Researcher: What surface does this nanobody cover on Arabidopsis WD repeat-containing protein DWA2?

The target is: MQGGSSGIGYGLKYQARCISDVKADRDHTSFLTGTLSLKEENEVHLLRLSSGGSELLCEGLFSHPNEIWDLASSPFDQRIFSTVFSTGDSYGAAIWQIPEPYGQSNSSTLECVASLDAHVGKINCVLWCPSGNSDKLISMDEQNLVFWSLDSSKKSAEVLSKESAGMRHSLSGGAWNPHDVNSVAATSESSIQFWDLRTMKKNNSIERAHVRNVDYNLKREHILVSADDESGIHLWDLRKTKFPVQELPGHTHWTWAVRCNPEYEELILSVGTDSAVNLWFASASSEHKTSESPVEASRQRVNPLLNSYTDYEDSVYGLAWSSREPWIFASLSYDGRVVIESVKPFLPRR

The starting nanobody is: QLQLVESGGGLVQAGGSLRLSCTASGRTYAMGWFRQGPGKEREFVAYISGSGGSTYYADSVKGRFTISRDNAKNTLYLQMNSLKSEDTAVYYCAAEGWSYGLDSWGKGTRVTVSS

Predicted starting complex, target first:
């Protein structure tokens, strides 16, 4: 008997859409995930990869009153995370604290640290500042960005500023630039918008329809990856955005998310509604010369797909690299199946 | 904007069958059927994932109703068998569109089950 899929599995009881690396957990490779049950009370699961790497263990199981559409662990505090949720026709986002002792509790009740109550409509995401000051957040609804300062000790969140993205920009998500904490990329139906948080103004954009997800390369400070519904995955050099520097095919249906590897700058993962996870090698650089010969042109057609993980029974929506063990990733399909895989076989030799 | 158009409703005798269709104007992720009976709130009936790999049903319809989809035609189906008078309702198609959540809804198709 082979171990079913090539990965380690964990089953949630209900549908799910979101999973996050617990980046601040320095002792274990851990993930947070939450359910999207239409009928039952929802749950947040804290999962830890066993020390032998052979199974996922549930180290915390917490009730959540609402359907969880997005979840993000604080990069600085393993006990703190955000959820974006809905209840019928209402929408919200909140910051939660896992009760002590961390990793040893089956408590059904999370402590709400703050509600992000500056939105009128559906909230699509919450972004944590990736470096520097650990108390800064961005939340987005379809029309607005809200910049927050969180005070966990006072259990409050203060709006620092709020700005409209414009009537024709239905925002869907974004990413905080890890190389410039004053810069945030926001995705929309019509563009990727780049916001300066000091002014709360858009200072650049890439015109591209239906961009669903973006991620910044942690090692190549000017490289952004995008996924859109029309033409797959694109790599951008933000110093010269007229054309992408590389295109990747993506998926046979919508590419839902892309994630740059935190340590191996050429590795990109994507997940899609075609029930697949794809591992890409993106070697293109803005310093690569345009091909001037037929031989070089034909060589640039080499397929960048390193592997495709297809042992899923539903759309894959969740994707997170482990920052602690950067050759490890977690995926989450809609049926609530979490899968851990290692990309070690595909790492470049030194 | 994503548009959803239901069809297939009508009058049927108890114990009979009916098949509802919902055609979407564009790509959809997860989709579902909901219904609203006379004097009642809208309730969940069935839900199907974007790939069609997972299906979920309300307890009141399990074993009698089957949700399916044809992604090449952007069409969602609800096969309703062994119909009961309490299945009388306006049936609504809903879909996940660009942003998360069931944010696109059809105008509904009426199903009346006579005894």

Modeller: A patch of loops and strands mixing aromatic and charged side chains. All structures and binding effects here are computed, not measured. Numbering runs sequentially along each chain, without an antibody scheme.

Researcher: With the starting nanobody as the template, what does Y47S/G101D do?

Modeller: The template has no reliable placement, so the partners of Tyr47 and Gly101 are unknown. The variant ranks equally poorly, and its placement is also uncertain.

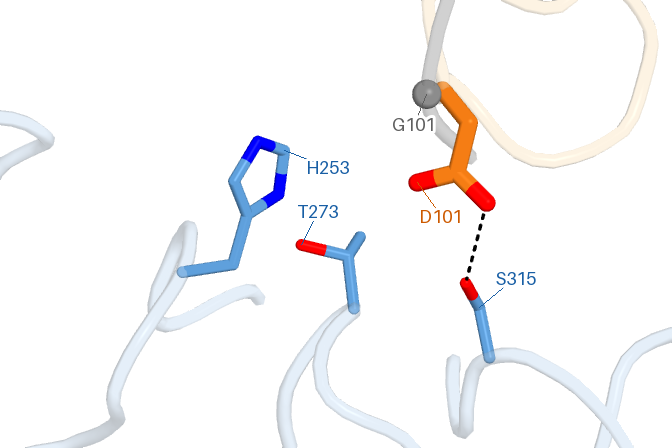
G101D near target His253, Thr273 and Ser315, with the old residue gray, the new orange and the target's blue. The close-ups each come from a single predicted structure, whose polar contacts are dashed; the description keeps to bonds found in a majority of the models.

Researcher: And A30D/Y47S/S99N?

Modeller: Ala30, Tyr47 and Ser99 have no assignable contacts. Predicted binding is unchanged, and the nanobody still finds no definite position.

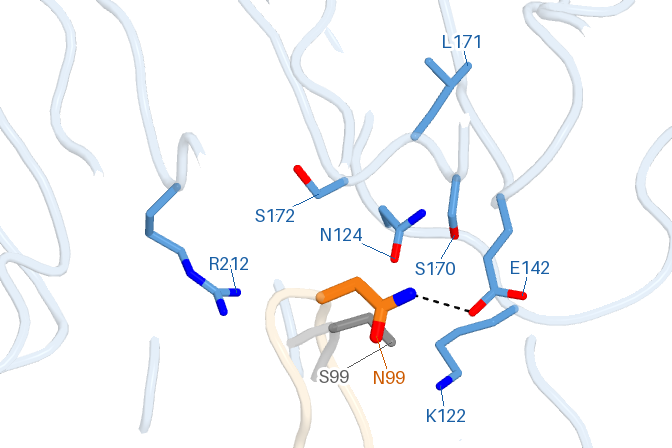
S99N with target Lys122, Asn124 and Glu142.

Researcher: What about Y47W/L102M/S104V?

Modeller: What Tyr47, Leu102 and Ser104 touch is likewise unknown. This ranks just as poorly, so the template stays.

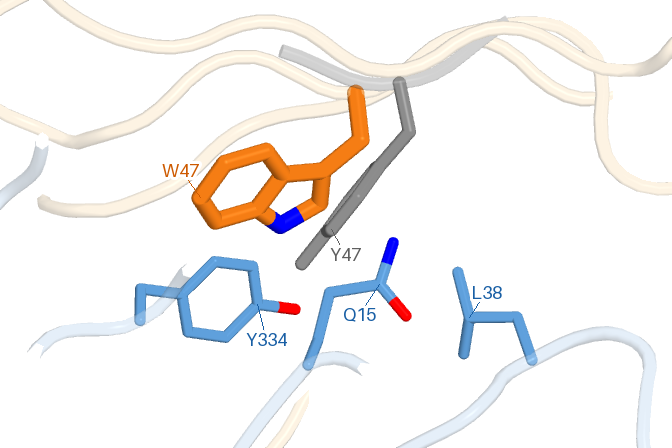
Y47W with target Gln15, Leu38 and Tyr334.

Researcher: And Y47W alone?

Modeller: It replaces the same unplaced tyrosine. The variant ranks higher and becomes the template. Its docking remains too uncertain for contacts to explain why, but the comparison suggests that L102M, S104V or both cancel the benefit.

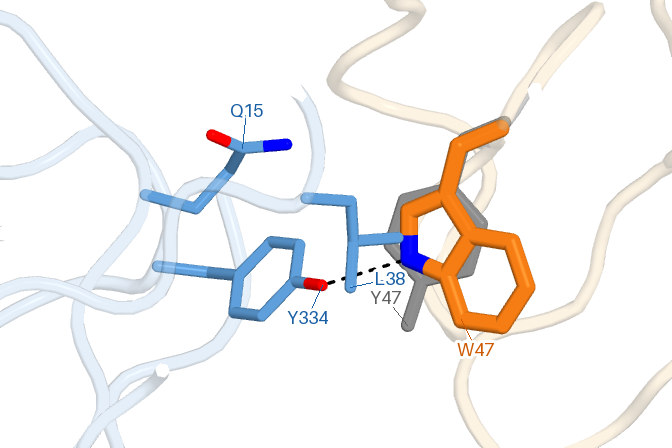
Y47W beside target Gln15, Leu38 and Tyr334.

Researcher: How does E96Y fare?

Modeller: Glu96 has no dependable partner in this template. Predicted binding is reduced. Losing the negative charge or adding a bulky ring may matter, but no trustworthy structure distinguishes them.

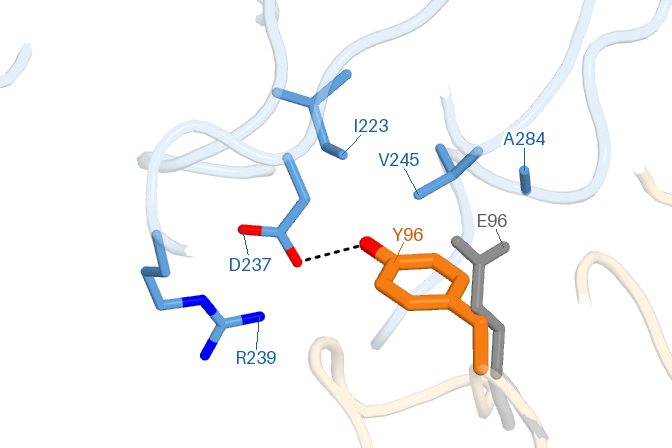
E96Y with target Ile223, Asp237 and Arg239.

Researcher: What happens with W47S/S99R?

Modeller: Neither Trp47 nor Ser99 can be located against the target. The variant probably ranks lower, and offers no reliable contacts to explain that.

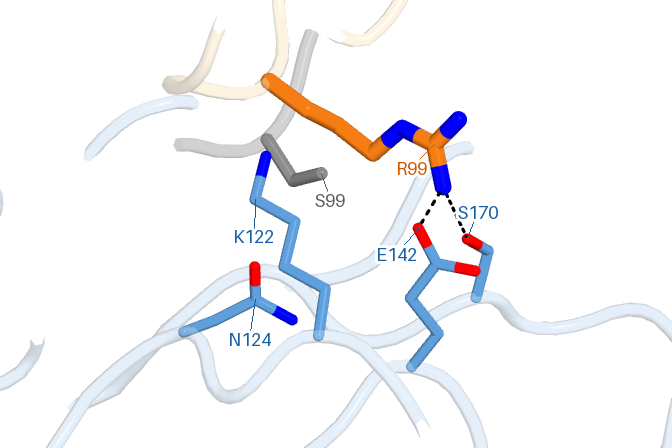
S99R with target Lys122, Asn124 and Glu142.

Researcher: And A30E?

Modeller: Ala30 has no established contact. Predicted affinity is higher, and A30E joins Y47W in the template. The nanobody now adopts a definite position, with Glu30 lying against target Tyr317 and hydrogen bonding to it. A carboxylate can accept a bond from the tyrosine hydroxyl, as alanine cannot, which plausibly anchors the loop.

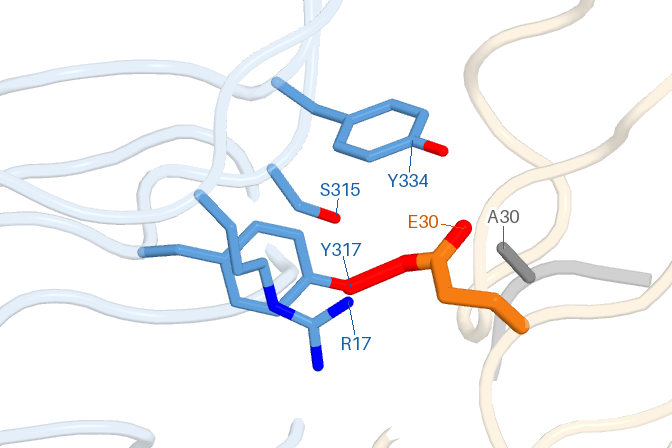
A30E with target Arg17, Tyr317 and Tyr334.

Researcher: What does W47S/G50P/E96Y do?

Modeller: In the template, Trp47 rests against target Tyr334, Gly50 grazes target His253 and Trp254, and Glu96 forms a salt bridge with target Arg17. The variant ranks far worse and loses its defined placement. Removing both an aromatic contact and a charge pair is a likely cause, though the changes cannot be judged separately here.

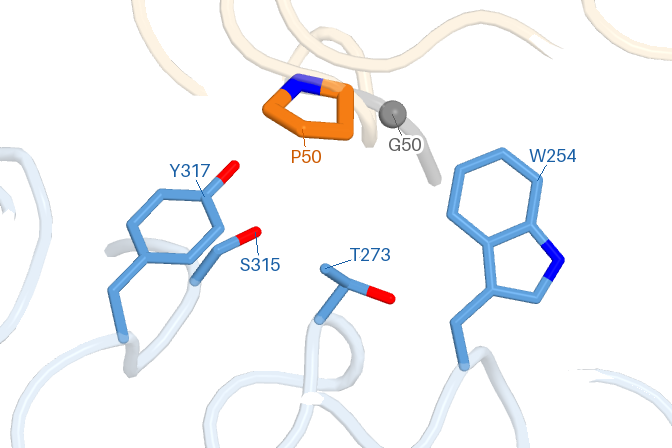
G50P with target Trp254, Thr273 and Tyr317.

Researcher: And W47S/L102Y?

Modeller: Trp47 meets target Tyr334, while the backbone of Leu102 hydrogen bonds to target Tyr91. Predicted binding is reduced. The docking becomes uncertain, and either change could be responsible.

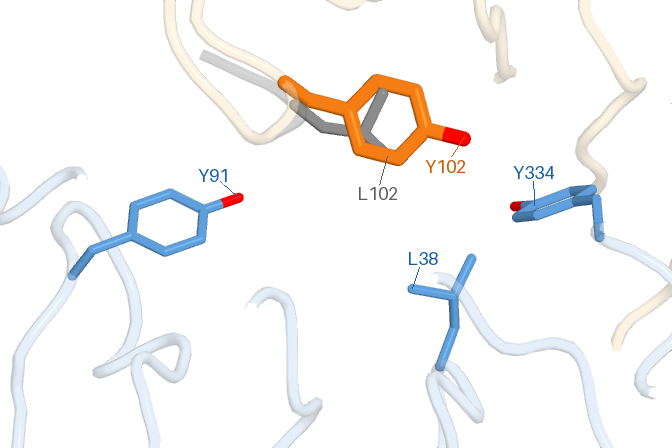
L102Y with target Leu38, Tyr91 and Tyr334.

Researcher: What about G50P alone?

Modeller: Gly50 only brushes target His253 and Trp254. This variant ranks far better and becomes the template. Pro50 sits against target Trp254 and Thr273, so its ring probably fills space that glycine leaves empty, and may also stiffen the backbone.

Elsewhere, binder Glu30 gains contact with target Tyr334, and binder Tyr100 settles against target Ile123, hydrogen bonding to its backbone. Binder Ser54 and Leu102 lose hydrogen bonds to target Asp314 and Tyr91 respectively, and binder Tyr56 leaves target Tyr334. The earlier triple change therefore probably suffers from W47S, E96Y or both.

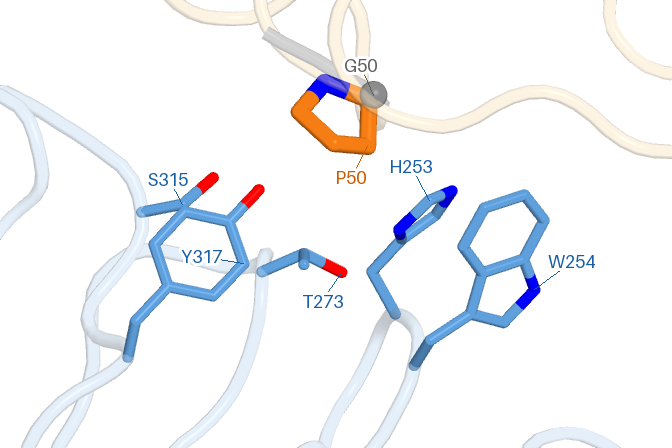
G50P with target His253, Trp254 and Thr273.

Researcher: How does W47S/G52S compare?

Modeller: Trp47 leans on target Tyr334, and Gly52 has no consistent partner. Predicted binding is about unchanged, so the template stays. Ser47 just grazes target Gln15, while Ser52 hydrogen bonds to target Asp314.

Binder Arg42 gains a salt bridge with target Asp89 and binder Phe44 meets target Leu38, but binder Glu41 approaches the like-charged target Glu40. Binder Pro50 and Ser51 lose interactions with target Thr273, and binder Tyr56 stops resting on target Asp314. The gains and losses may simply balance.

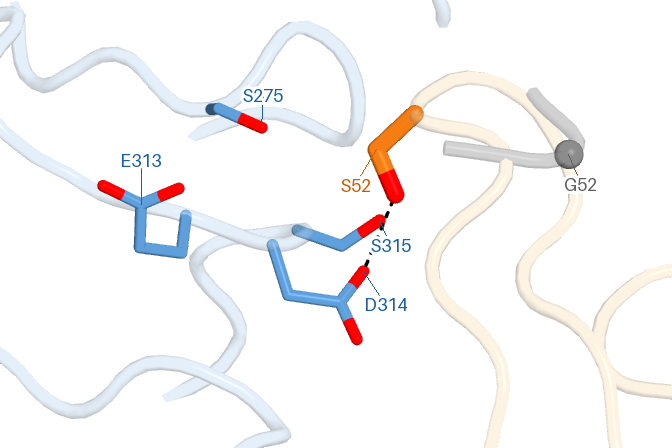
G52S with target Glu313, Asp314 and Ser315.

Researcher: And W47S/S54T?

Modeller: Trp47 contacts target Tyr334; Ser54 hydrogen bonds to the backbone of target Glu313 and touches target Asp314. The variant ranks slightly lower. Thr54 keeps both interactions, but Ser47 has no lasting partner, and binder Glu30 no longer lies against target Tyr317. Reduced contact with the two tyrosines could explain the small cost.

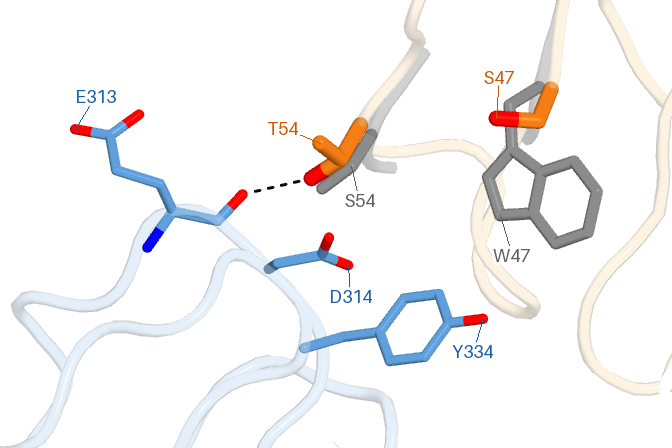
W47S/S54T with target Glu313, Asp314 and Tyr334.

Researcher: What does W47S/A95R do?

Modeller: Trp47 again starts against target Tyr334, while Ala95 makes no regular target contact. Predicted affinity is far lower. Neither new residue engages the target consistently. Binder Glu30 and Tyr100 lose their close fit with target Tyr317 and Ile123, although binder Arg27, Ser54 and Tyr56 gain interactions with target His210, Asp314 and Gln15 respectively. A long, charged arginine might disturb the nanobody's own loop support, but the contacts alone do not explain so large a drop.

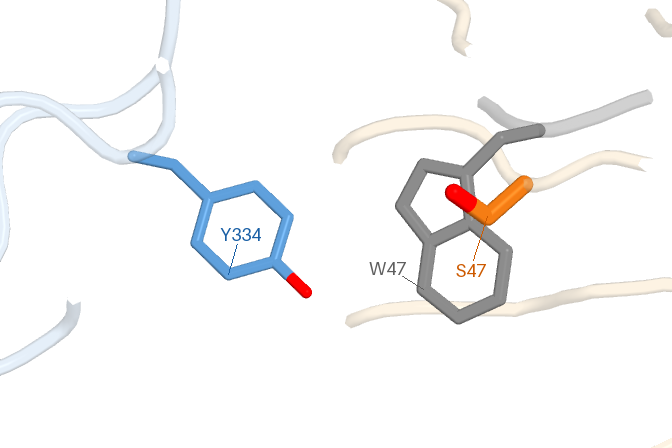
W47S with target Tyr334.

Researcher: And W47S/L102F?

Modeller: Trp47 lies on target Tyr334, and Leu102 skims target Trp69. The variant ranks worse. Ser47 finds no stable partner, and Phe102 scarcely reaches target Tyr334. Binder Tyr100 trades its interactions with target Ile123 for a backbone hydrogen bond to target Tyr91, and binder Glu30 loses its snug fit with target Tyr317. The larger ring may shift the loop, though its effect is not separated from W47S.

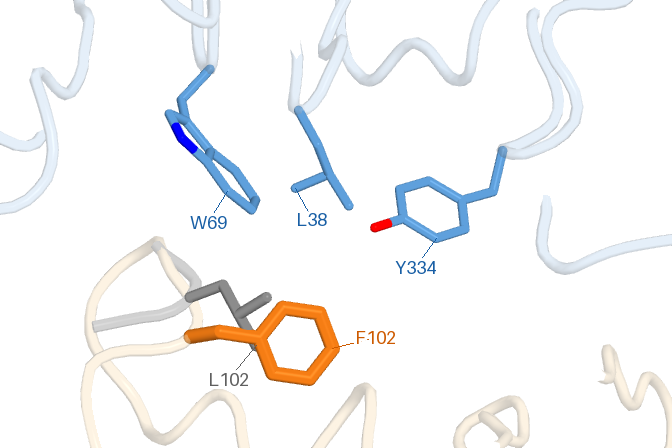
L102F with target Leu38, Trp69 and Tyr334.

Researcher: Which design ranks highest overall?

Modeller: A30E/Y47W/G50P, which ranks far better than the start and has a confidently predicted interface.

Its sequence is: QLQLVESGGGLVQAGGSLRLSCTASGRTYEMGWFRQGPGKEREFVAWISPSGGSTYYADSVKGRFTISRDNAKNTLYLQMNSLKSEDTAVYYCAAEGWSYGLDSWGKGTRVTVSS

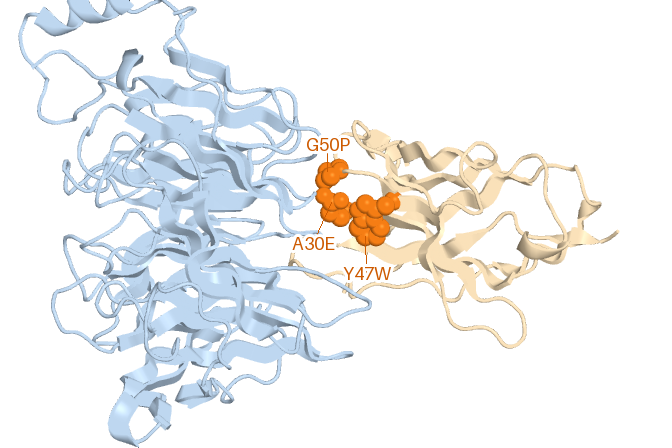
The whole complex, with the target pale blue, the binder pale orange and the A30E/Y47W/G50P side chains as orange spheres.

Researcher: What does this target want from a binder?

Modeller: The predictions favor three features, each supported by a single change: glutamate at binder position 30 to bond with target Tyr317, tryptophan at 47 against target Tyr334, and compact, rigid proline at 50 against target Trp254 and Thr273.

The modelled interface also uses complementary charges: binder Arg27 with target Asp229 and Glu230, binder Glu96 with target Arg17, and binder Asp103 with target Lys122. Aromatics supply broad contact, with binder Tyr29 on target Arg212, Trp254 and Trp256, binder Trp98 around target His210 and Arg212, and binder Tyr100 on target Trp69 and Ile123. Binder Ser51, Ser54, Tyr56 and Ser99 add hydrogen bonds. Most of these roles rest on the structure alone.

The predictions disfavor tyrosine at 96. They also caution against arginine at 95 and aromatics at 102, although those appear only alongside W47S, a change found in no improved variant.